Side-chain replacements in a minibinder directed at the RGS domain of RGS4

The site considered here, on the RGS domain of bovine regulator of G-protein signaling 4 (RGS4), offers a binder little nonpolar surface. Its helices and loops carry many acidic side chains, mixed with basic and neutral polar groups and only scattered hydrophobic ones. Covering such a surface strips water from groups that are well solvated, and a binder has to repay that cost.

Target sequence: SLENLISHECGLAAFKAFLKSEYSEENIDFWISCEEYKKIKSPSKLSPKAKKIYNEFISVQATKEVNLDSCTREETSRNMLEPTITCFDEAQRKIFNLMEKDSYRRFLKSRFYLDLV

Starting binder, 71 residues: NPDLDRLIRLIERSPDDRYYRYYEQYQERAGDGDPDDALEWFARKVLRVASDHDDAALAEAARAVLDELRA

Structure prediction before any mutation:
């Protein structure tokens, strides 16, 4: 499964390299940033980090904009007013599903995966 | 949309099949959400890749789609 693949350092690296070859590495980078965000223990660090993730991946003018529907993007934007530890969970889930549905199956047929096994 | 039609024709002639895969992702996203947001994402993706590979015709076509969305 995709979850199992990216739980391993080598699997994650191979999958990210594949996504780079398809110009879609923003998806896995966003996912990783969200995992790191959820590990933040200090309340004073939540808002700055949330806004950094939003500006890098979610904003319409973001350099690494991920492919989200307008509803999820608007909800995430509203969450930036008072960011919580869960404010990216819906967006993260949708991006994971996008990668699993689309990119993961092609990855399994690619030399990135075949060289790994 | 004549700008989109031109972009699709250029993609179909391109030896790089990645552009067509981005088009398929756009179609799926447009079916599940806001079609204009999906189209913008698609055109920006094509512009980025075409610019990196010096494909001026594809880049110009992608830019035209983006310019129309801003109007």
């Amino acid at each position: 499964s995709l979850e199992n693949l990216i739980s391993h350092e080598c699997g994650l690296a191979a999958f990210k390299a594949f996504l780079k070859s398809e110009y879609s590495e923003e998806n896995i980078d966003f996912w990783i940033s969200c995992e790191e965000y959820k590990k933040i223990k200090s309340p004073s660090k939540l808002s700055p980090k949330a806004k950094k993730i939003y500006n890098e991946f979610i904003s319409v003018q973001a350099t690494k904009e991920v492919n989200l529907d307008s509803c999820t993007r608007e909800e995430t934007s509203r969450n930036m007013l008072e960011p919580t530890i869960t404010c990216f969970d819906e967006a993260q889930r949708k991006i994971f599903n996008l990668m699993e549905k689309d990119s993961y199956r092609r990855f399994l047929k690619s030399r990135f995966y075949l060289d790994l096994v | 949309n004549p700008d989109l039609d031109r972009l699709i024709r250029l993609i179909e002639r391109s030896p790089d099949d990645r552009y067509y895969r981005y088009y398929e992702q756009y179609q799926e996203r447009a079916g599940d959400g806001d079609p204009d947001d999906a189209l913008e994402w698609f055109a920006r993706k094509v512009l980025r890749v075409a610019s990196d590979h010096d494909d001026a015709a594809l880049a110009e076509a992608a830019r035209a789609v983006l310019d129309e969305l801003r109007a």

All structures and binding effects described here are computed, and none is measured in the laboratory. Each design makes one replacement in the template, meaning the best binder so far, and is compared with it. The starting binder, which is the first template, has no reliably predicted position on the target.

1. Under R48F, the predicted affinity of the binder moves downward. The replacement exchanges a flexible, positively charged side chain in helix 3 for an aromatic ring. Neither version docks reliably, so no particular contact accounts for the loss, and the template keeps R48.

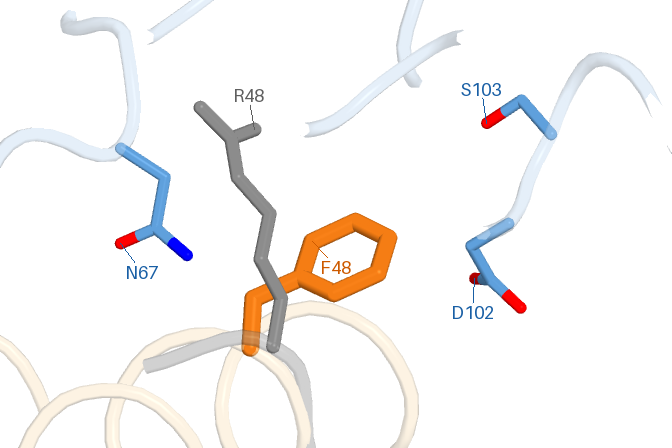
R48F near target N67, D102 and S103, with the old binder laid onto the new pose, the old side chain gray, the new one orange and target residues blue. Here and below, any dashes link polar atoms that lie close in one sampled model; the discussion ignores those that don't recur across predictions.

2. R44K is predicted to leave the binder about as potent at binding the target as the template. Lysine preserves the positive charge at this helix 3 position while giving up the guanidinium group. The binding geometry remains uncertain, and the replacement is not carried forward.

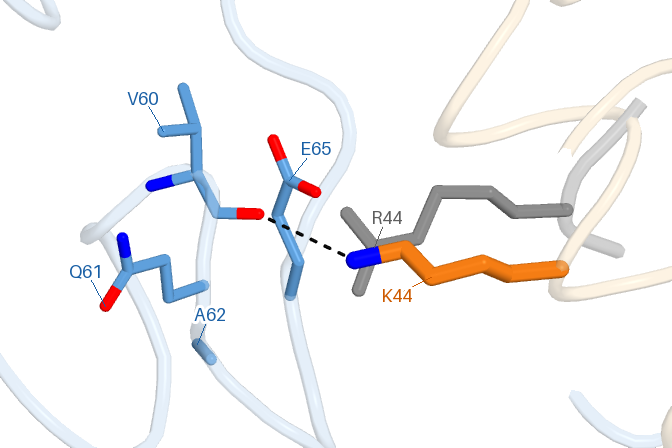
R44K with target V60, Q61, A62 and E65.

3. The modelled complex between the target and the R29H variant is less tight than that of the template. Histidine is shorter than arginine and mostly neutral, so charge or reach may matter at this helix 2 position, although there are no dependable contacts to confirm it. R29 stays.

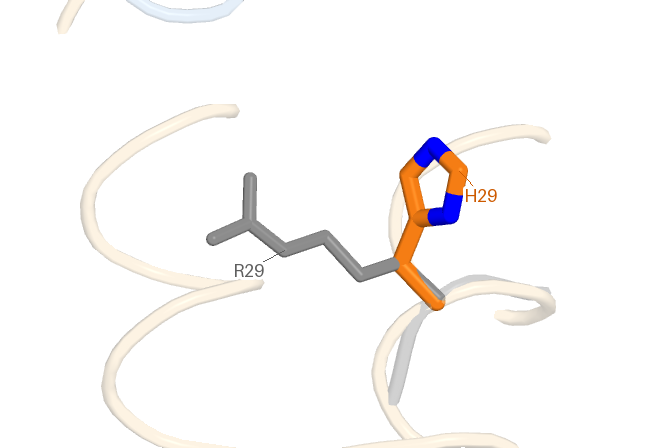
R29H, with the old binder laid onto the new pose and no target residue near enough to draw.

4. Under D37Y, the computed affinity hardly moves. A small carboxylate in helix 3 becomes a large phenol, which removes a negative charge from the binder but gives it no defined position on the target. The template keeps D37.

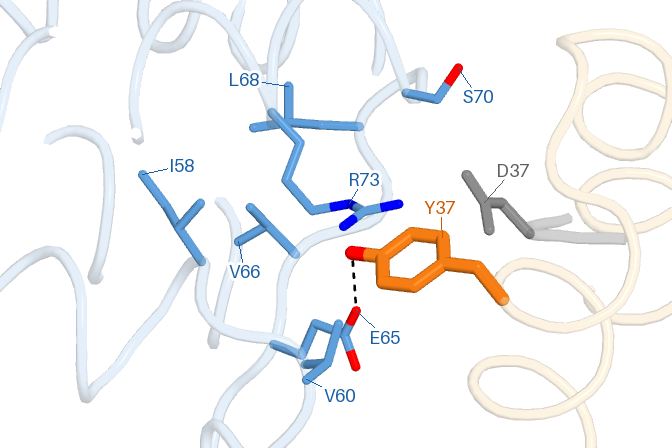
D37Y with target residues including V60, E65, S70 and R73.

5. R48K is expected to leave binding about as strong as in the template. Neither version is placed with confidence, but the contrast with phenylalanine suggests that positive charge is the useful property at binder position 48. The template retains arginine.

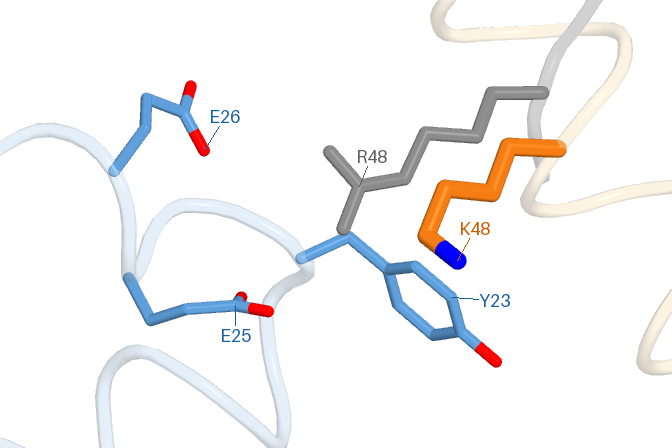
R48K with target Y23, E25 and E26.

6. The R48I variant is predicted to bind the target less tightly than the template does, and is discarded. Contacts again cannot be assigned. An aliphatic side chain now fares like the aromatic one while lysine is tolerated, which points to the lost charge more than to any one shape.

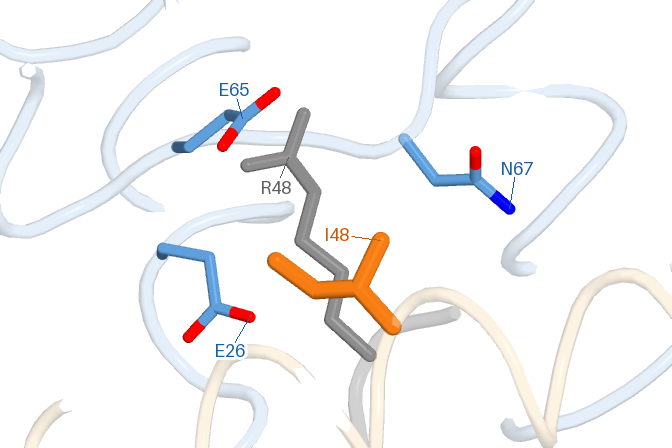
R48I near target E26, E65 and N67, with the old binder overlaid on the new pose.

7. Under H53F, the modelled affinity stays about level. The replacement keeps a ring in this part of helix 3 but removes its hydrogen-bonding nitrogens. With docking unresolved for both versions, the result says little about the ring's surroundings, and the template is unchanged.

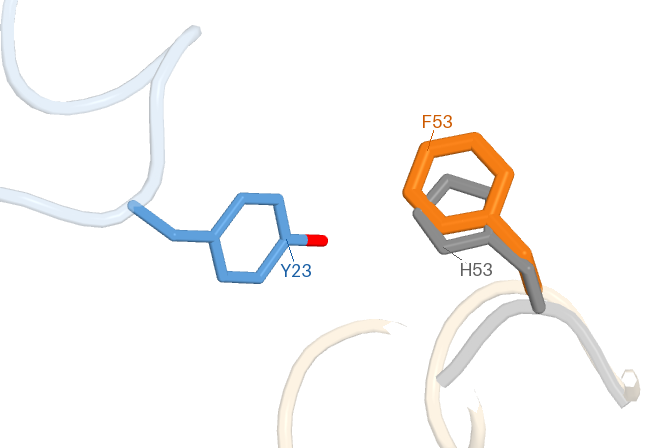
H53F with target Y23.

8. E40V leaves the binder, by prediction, about as potent at binding as the template. As with D37Y, removing an acidic side chain from helix 3 does not settle the binder on the target, so simply making it less negative appears insufficient. E40 is retained.

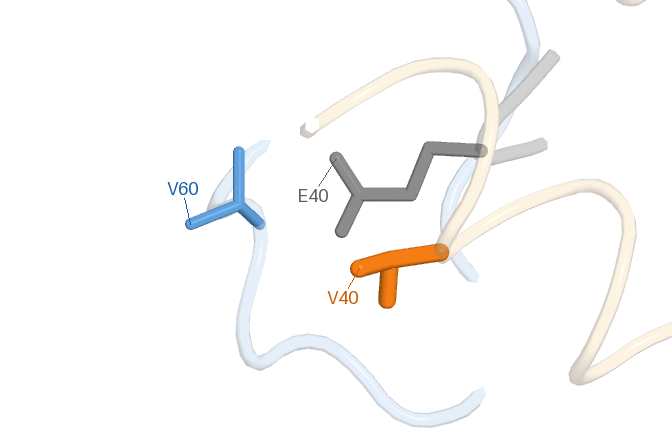
E40V with target V60.

9. The computed complex with the R21H variant is weaker than that of the template. As at binder position 29, a long cation in helix 2 gives way to a shorter, largely uncharged ring. Reduced attraction to the acidic site is a plausible cause, though neither model gives trustworthy contacts. R21 stays.

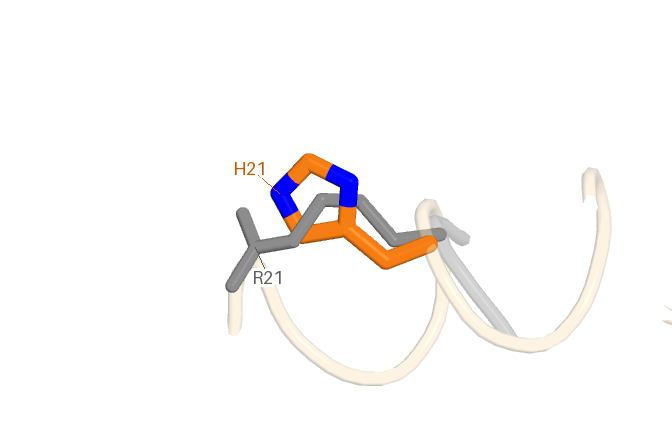
R21H, with the old binder overlaid on the new pose and no target residue within drawing distance.

10. Under R29Q, the predicted affinity falls. Glutamine keeps much of arginine's length and can donate hydrogen bonds, but has no charge. The geometry is still undefined, yet the losses with both histidine and glutamine suggest that binder position 29 needs a cation. The template keeps R29.

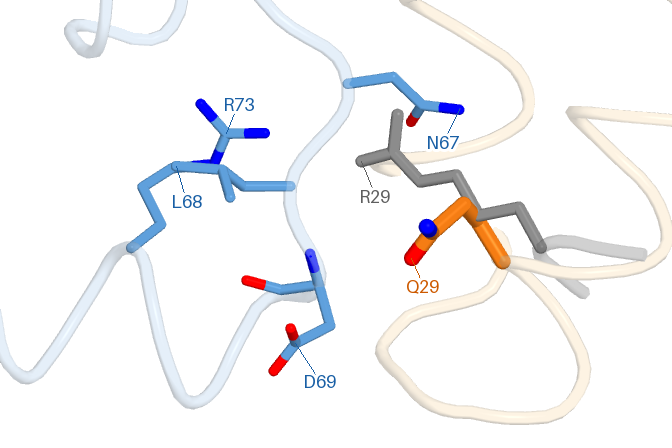
R29Q with target N67, L68, D69 and R73.

11. V49I is predicted to render the binder more potent at binding the target than the template. Whereas the valine version has no dependable placement, this design adopts a defined one, with I49 of helix 3 resting against target Y23. The added methylene probably improves the fit against the tyrosine ring, one of the few sizeable nonpolar surfaces at the site. This design becomes the template.

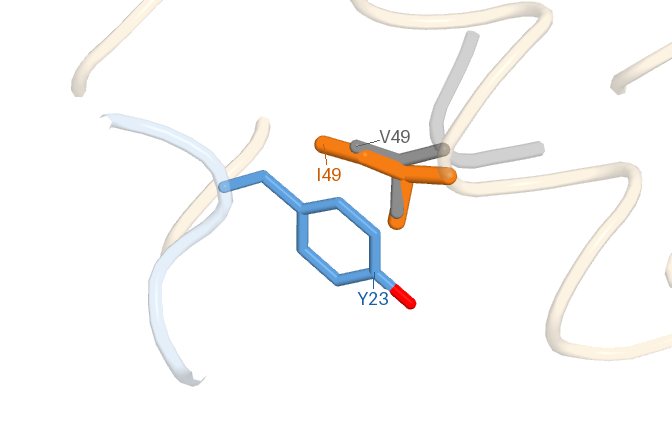
V49I with target Y23.

12. The R48Y variant forms a looser predicted complex than the template. In the template, binder R48 lies against target Y23, hydrogen bonds to its backbone and forms a salt bridge with target E25. With tyrosine, the binder loses its defined placement altogether. A neutral phenol cannot supply the salt bridge, an explanation that also fits the losses with phenylalanine and isoleucine and the tolerance of lysine. R48 is kept.

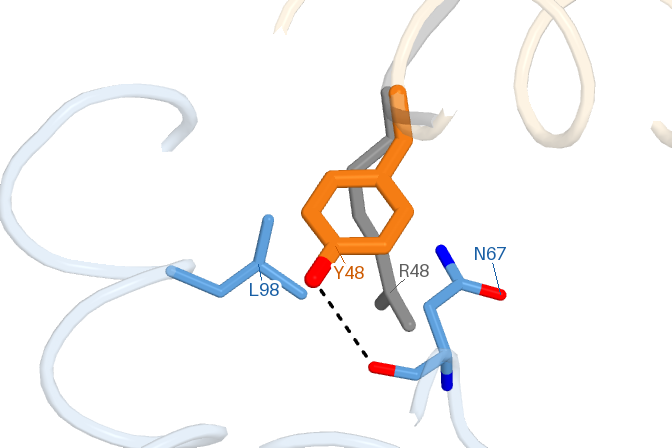
R48Y near target N67 and L98, with the old binder laid onto the new pose.

13. Under D32I, the computed affinity is essentially unchanged. Binder D32, in helix 2, lies against target D69 and hydrogen bonds with both the side chain and the backbone of target S70. Isoleucine keeps the D69 contact but loses the bonds to S70. Elsewhere, hydrogen bonds appear from binder Y22 to target S24, binder Q25 to target N67, and binder R44 to the backbone of target V60. These may offset the loss. The template keeps D32.

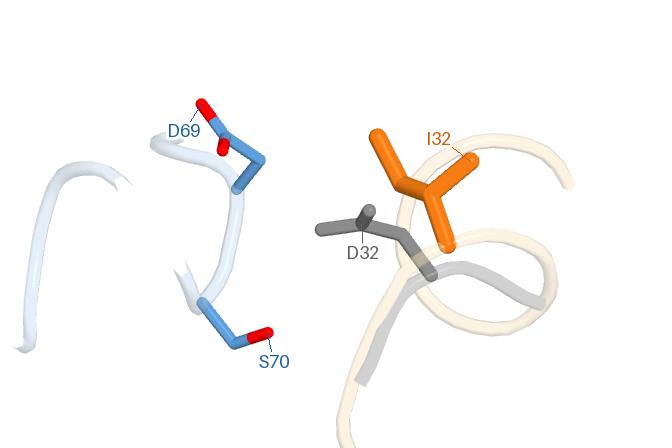
D32I with target D69 and S70.

14. Y22H is expected to strengthen binding relative to the template. Both tyrosine and histidine at this helix 2 position hydrogen bond to the backbone of target E22, so the local contact does not explain the gain. Binder R44 newly settles against target Q61, which may mean that the smaller ring lets the binder seat differently while preserving its hydrogen bond. H22 joins I49 in the template.

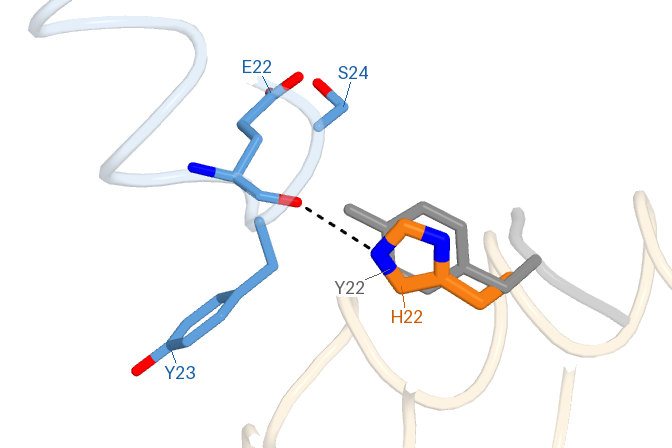
Y22H with target E22, Y23 and S24.

15. The modelled complex with the H53N variant is slightly tighter than that of the template. Binder H53 rests on target Y23, whereas the smaller asparagine only grazes it, and no new contact explains the small gain. Together with the neutral result for phenylalanine in an earlier template, this suggests that a ring offers no particular advantage here. N53 is carried forward.

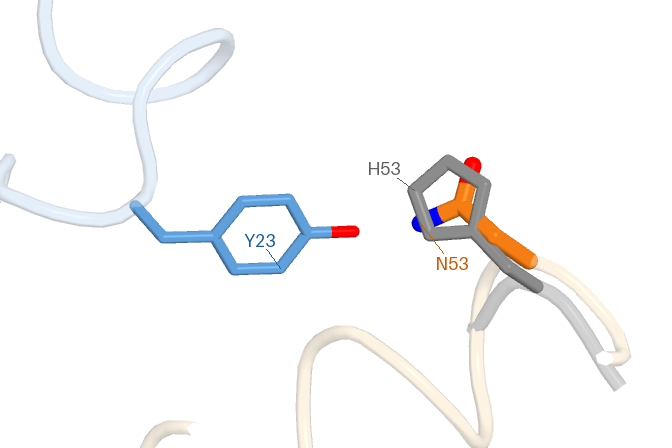
H53N with target Y23.

16. Under Q25L, the predicted affinity moves upward. Binder Q25, in helix 2, makes only glancing contact with target N67 and D102. Leucine brushes the same residues and also target L98, while binder E28 gains a salt bridge with target K101. Leucine may help because it favors a helix and is cheaper to desolvate than a poorly paired amide, but its direct effect cannot be separated from that of the new ion pair. L25 enters the template.

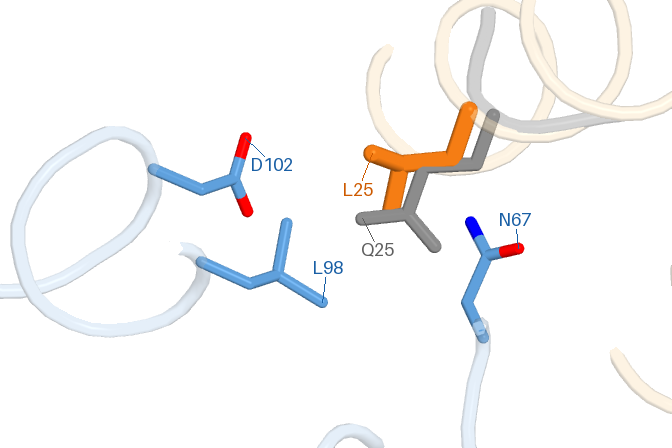
Q25L with target N67, L98 and D102.

17. D34S is computed to leave the binder about as potent at binding as the template. Binder D34 sits in a loop without persistent target contact, and serine there lightly touches target S70. Binder R18 gains contact with target E22, and binder R44 a hydrogen bond to the backbone of target A62, but binder E40 loses both its hydrogen bond and its packing with target Q61. The changes appear to cancel, and D34 stays.

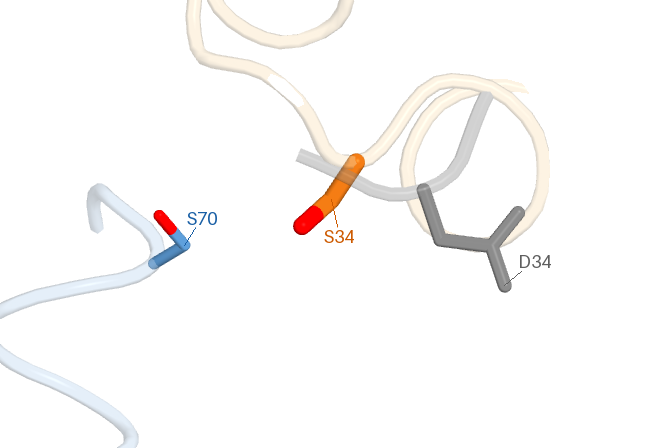
D34S with target S70.

18. The I49F variant is predicted to bind far less tightly than the template. Phenylalanine still lies against target Y23, but the surrounding interface rearranges. Binder R18 shifts from target Y23 to E22, binder E28 loses its salt bridge with target K101, and binder D37 leaves target V60. A new salt bridge between binder R44 and target E65 does not make up the difference. The ring is probably too bulky for a space that isoleucine fills and valine underfills, so that it displaces the binder. I49 is retained.

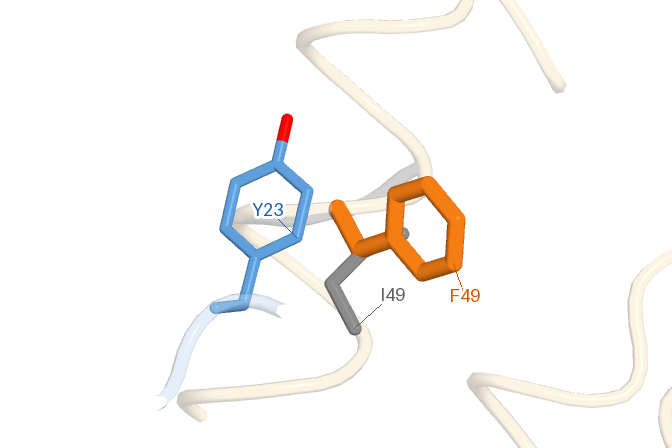
I49F with target Y23.

The best binder overall is design 16, which carries Y22H, Q25L, V49I and H53N. It is predicted to bind far better than the starting binder, although its interface is modelled with only moderate confidence.

Final sequence: NPDLDRLIRLIERSPDDRYYRHYELYQERAGDGDPDDALEWFARKVLRIASDNDDAALAEAARAVLDELRA

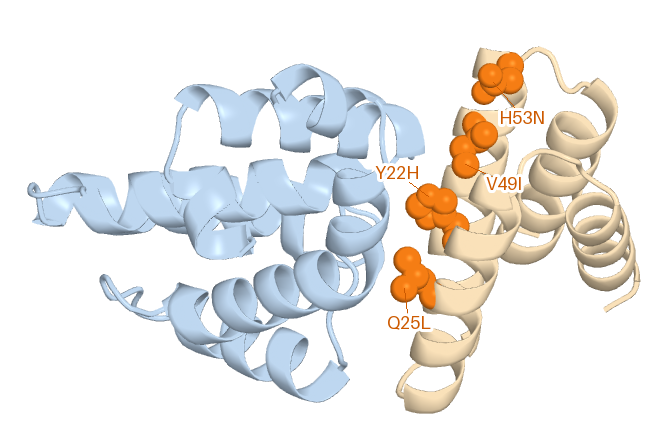
The whole final complex, with the target pale blue, the binder pale orange and the side chains that differ from the start shown as orange spheres.

The predictions favor a binder that surrounds target Y23 with closely fitted side chains. In the final model, binder R18, R48, I49 and D52 lie against this tyrosine, binder D52 and N53 hydrogen bond to it, and binder K45 bonds to its backbone. Size appears critical at binder position 49, where isoleucine is preferred to valine and strongly preferred to phenylalanine. Asparagine has a slight edge over histidine at position 53. On helix 2, the favored choices are a compact hydrogen-bonding ring at position 22 and a nonpolar leucine at position 25.

Around this center, the predictions favor long cations facing the target's glutamates. Binder R48 pairs with target E25, binder K45 with target E26, binder R21 with target E22, and binder R29 with target E65. Arginine is preferred to the alternatives tried at positions 21 and 29 even though these lie near the like charges of target R106 and R73, respectively. The interface extends through binder E28 to target K101, binder E40 and R44 to target Q61, binder D37 to target V60, and binder D32 to target D69 and S70. Positions 32, 34, 37, 40 and 44 each tolerate the one replacement tried, though the last three are tested only before the binder has a defined placement. The changes to avoid, according to these predictions, are the loss of positive charge at binder positions 21, 29 or 48 and aromatic bulk at position 49.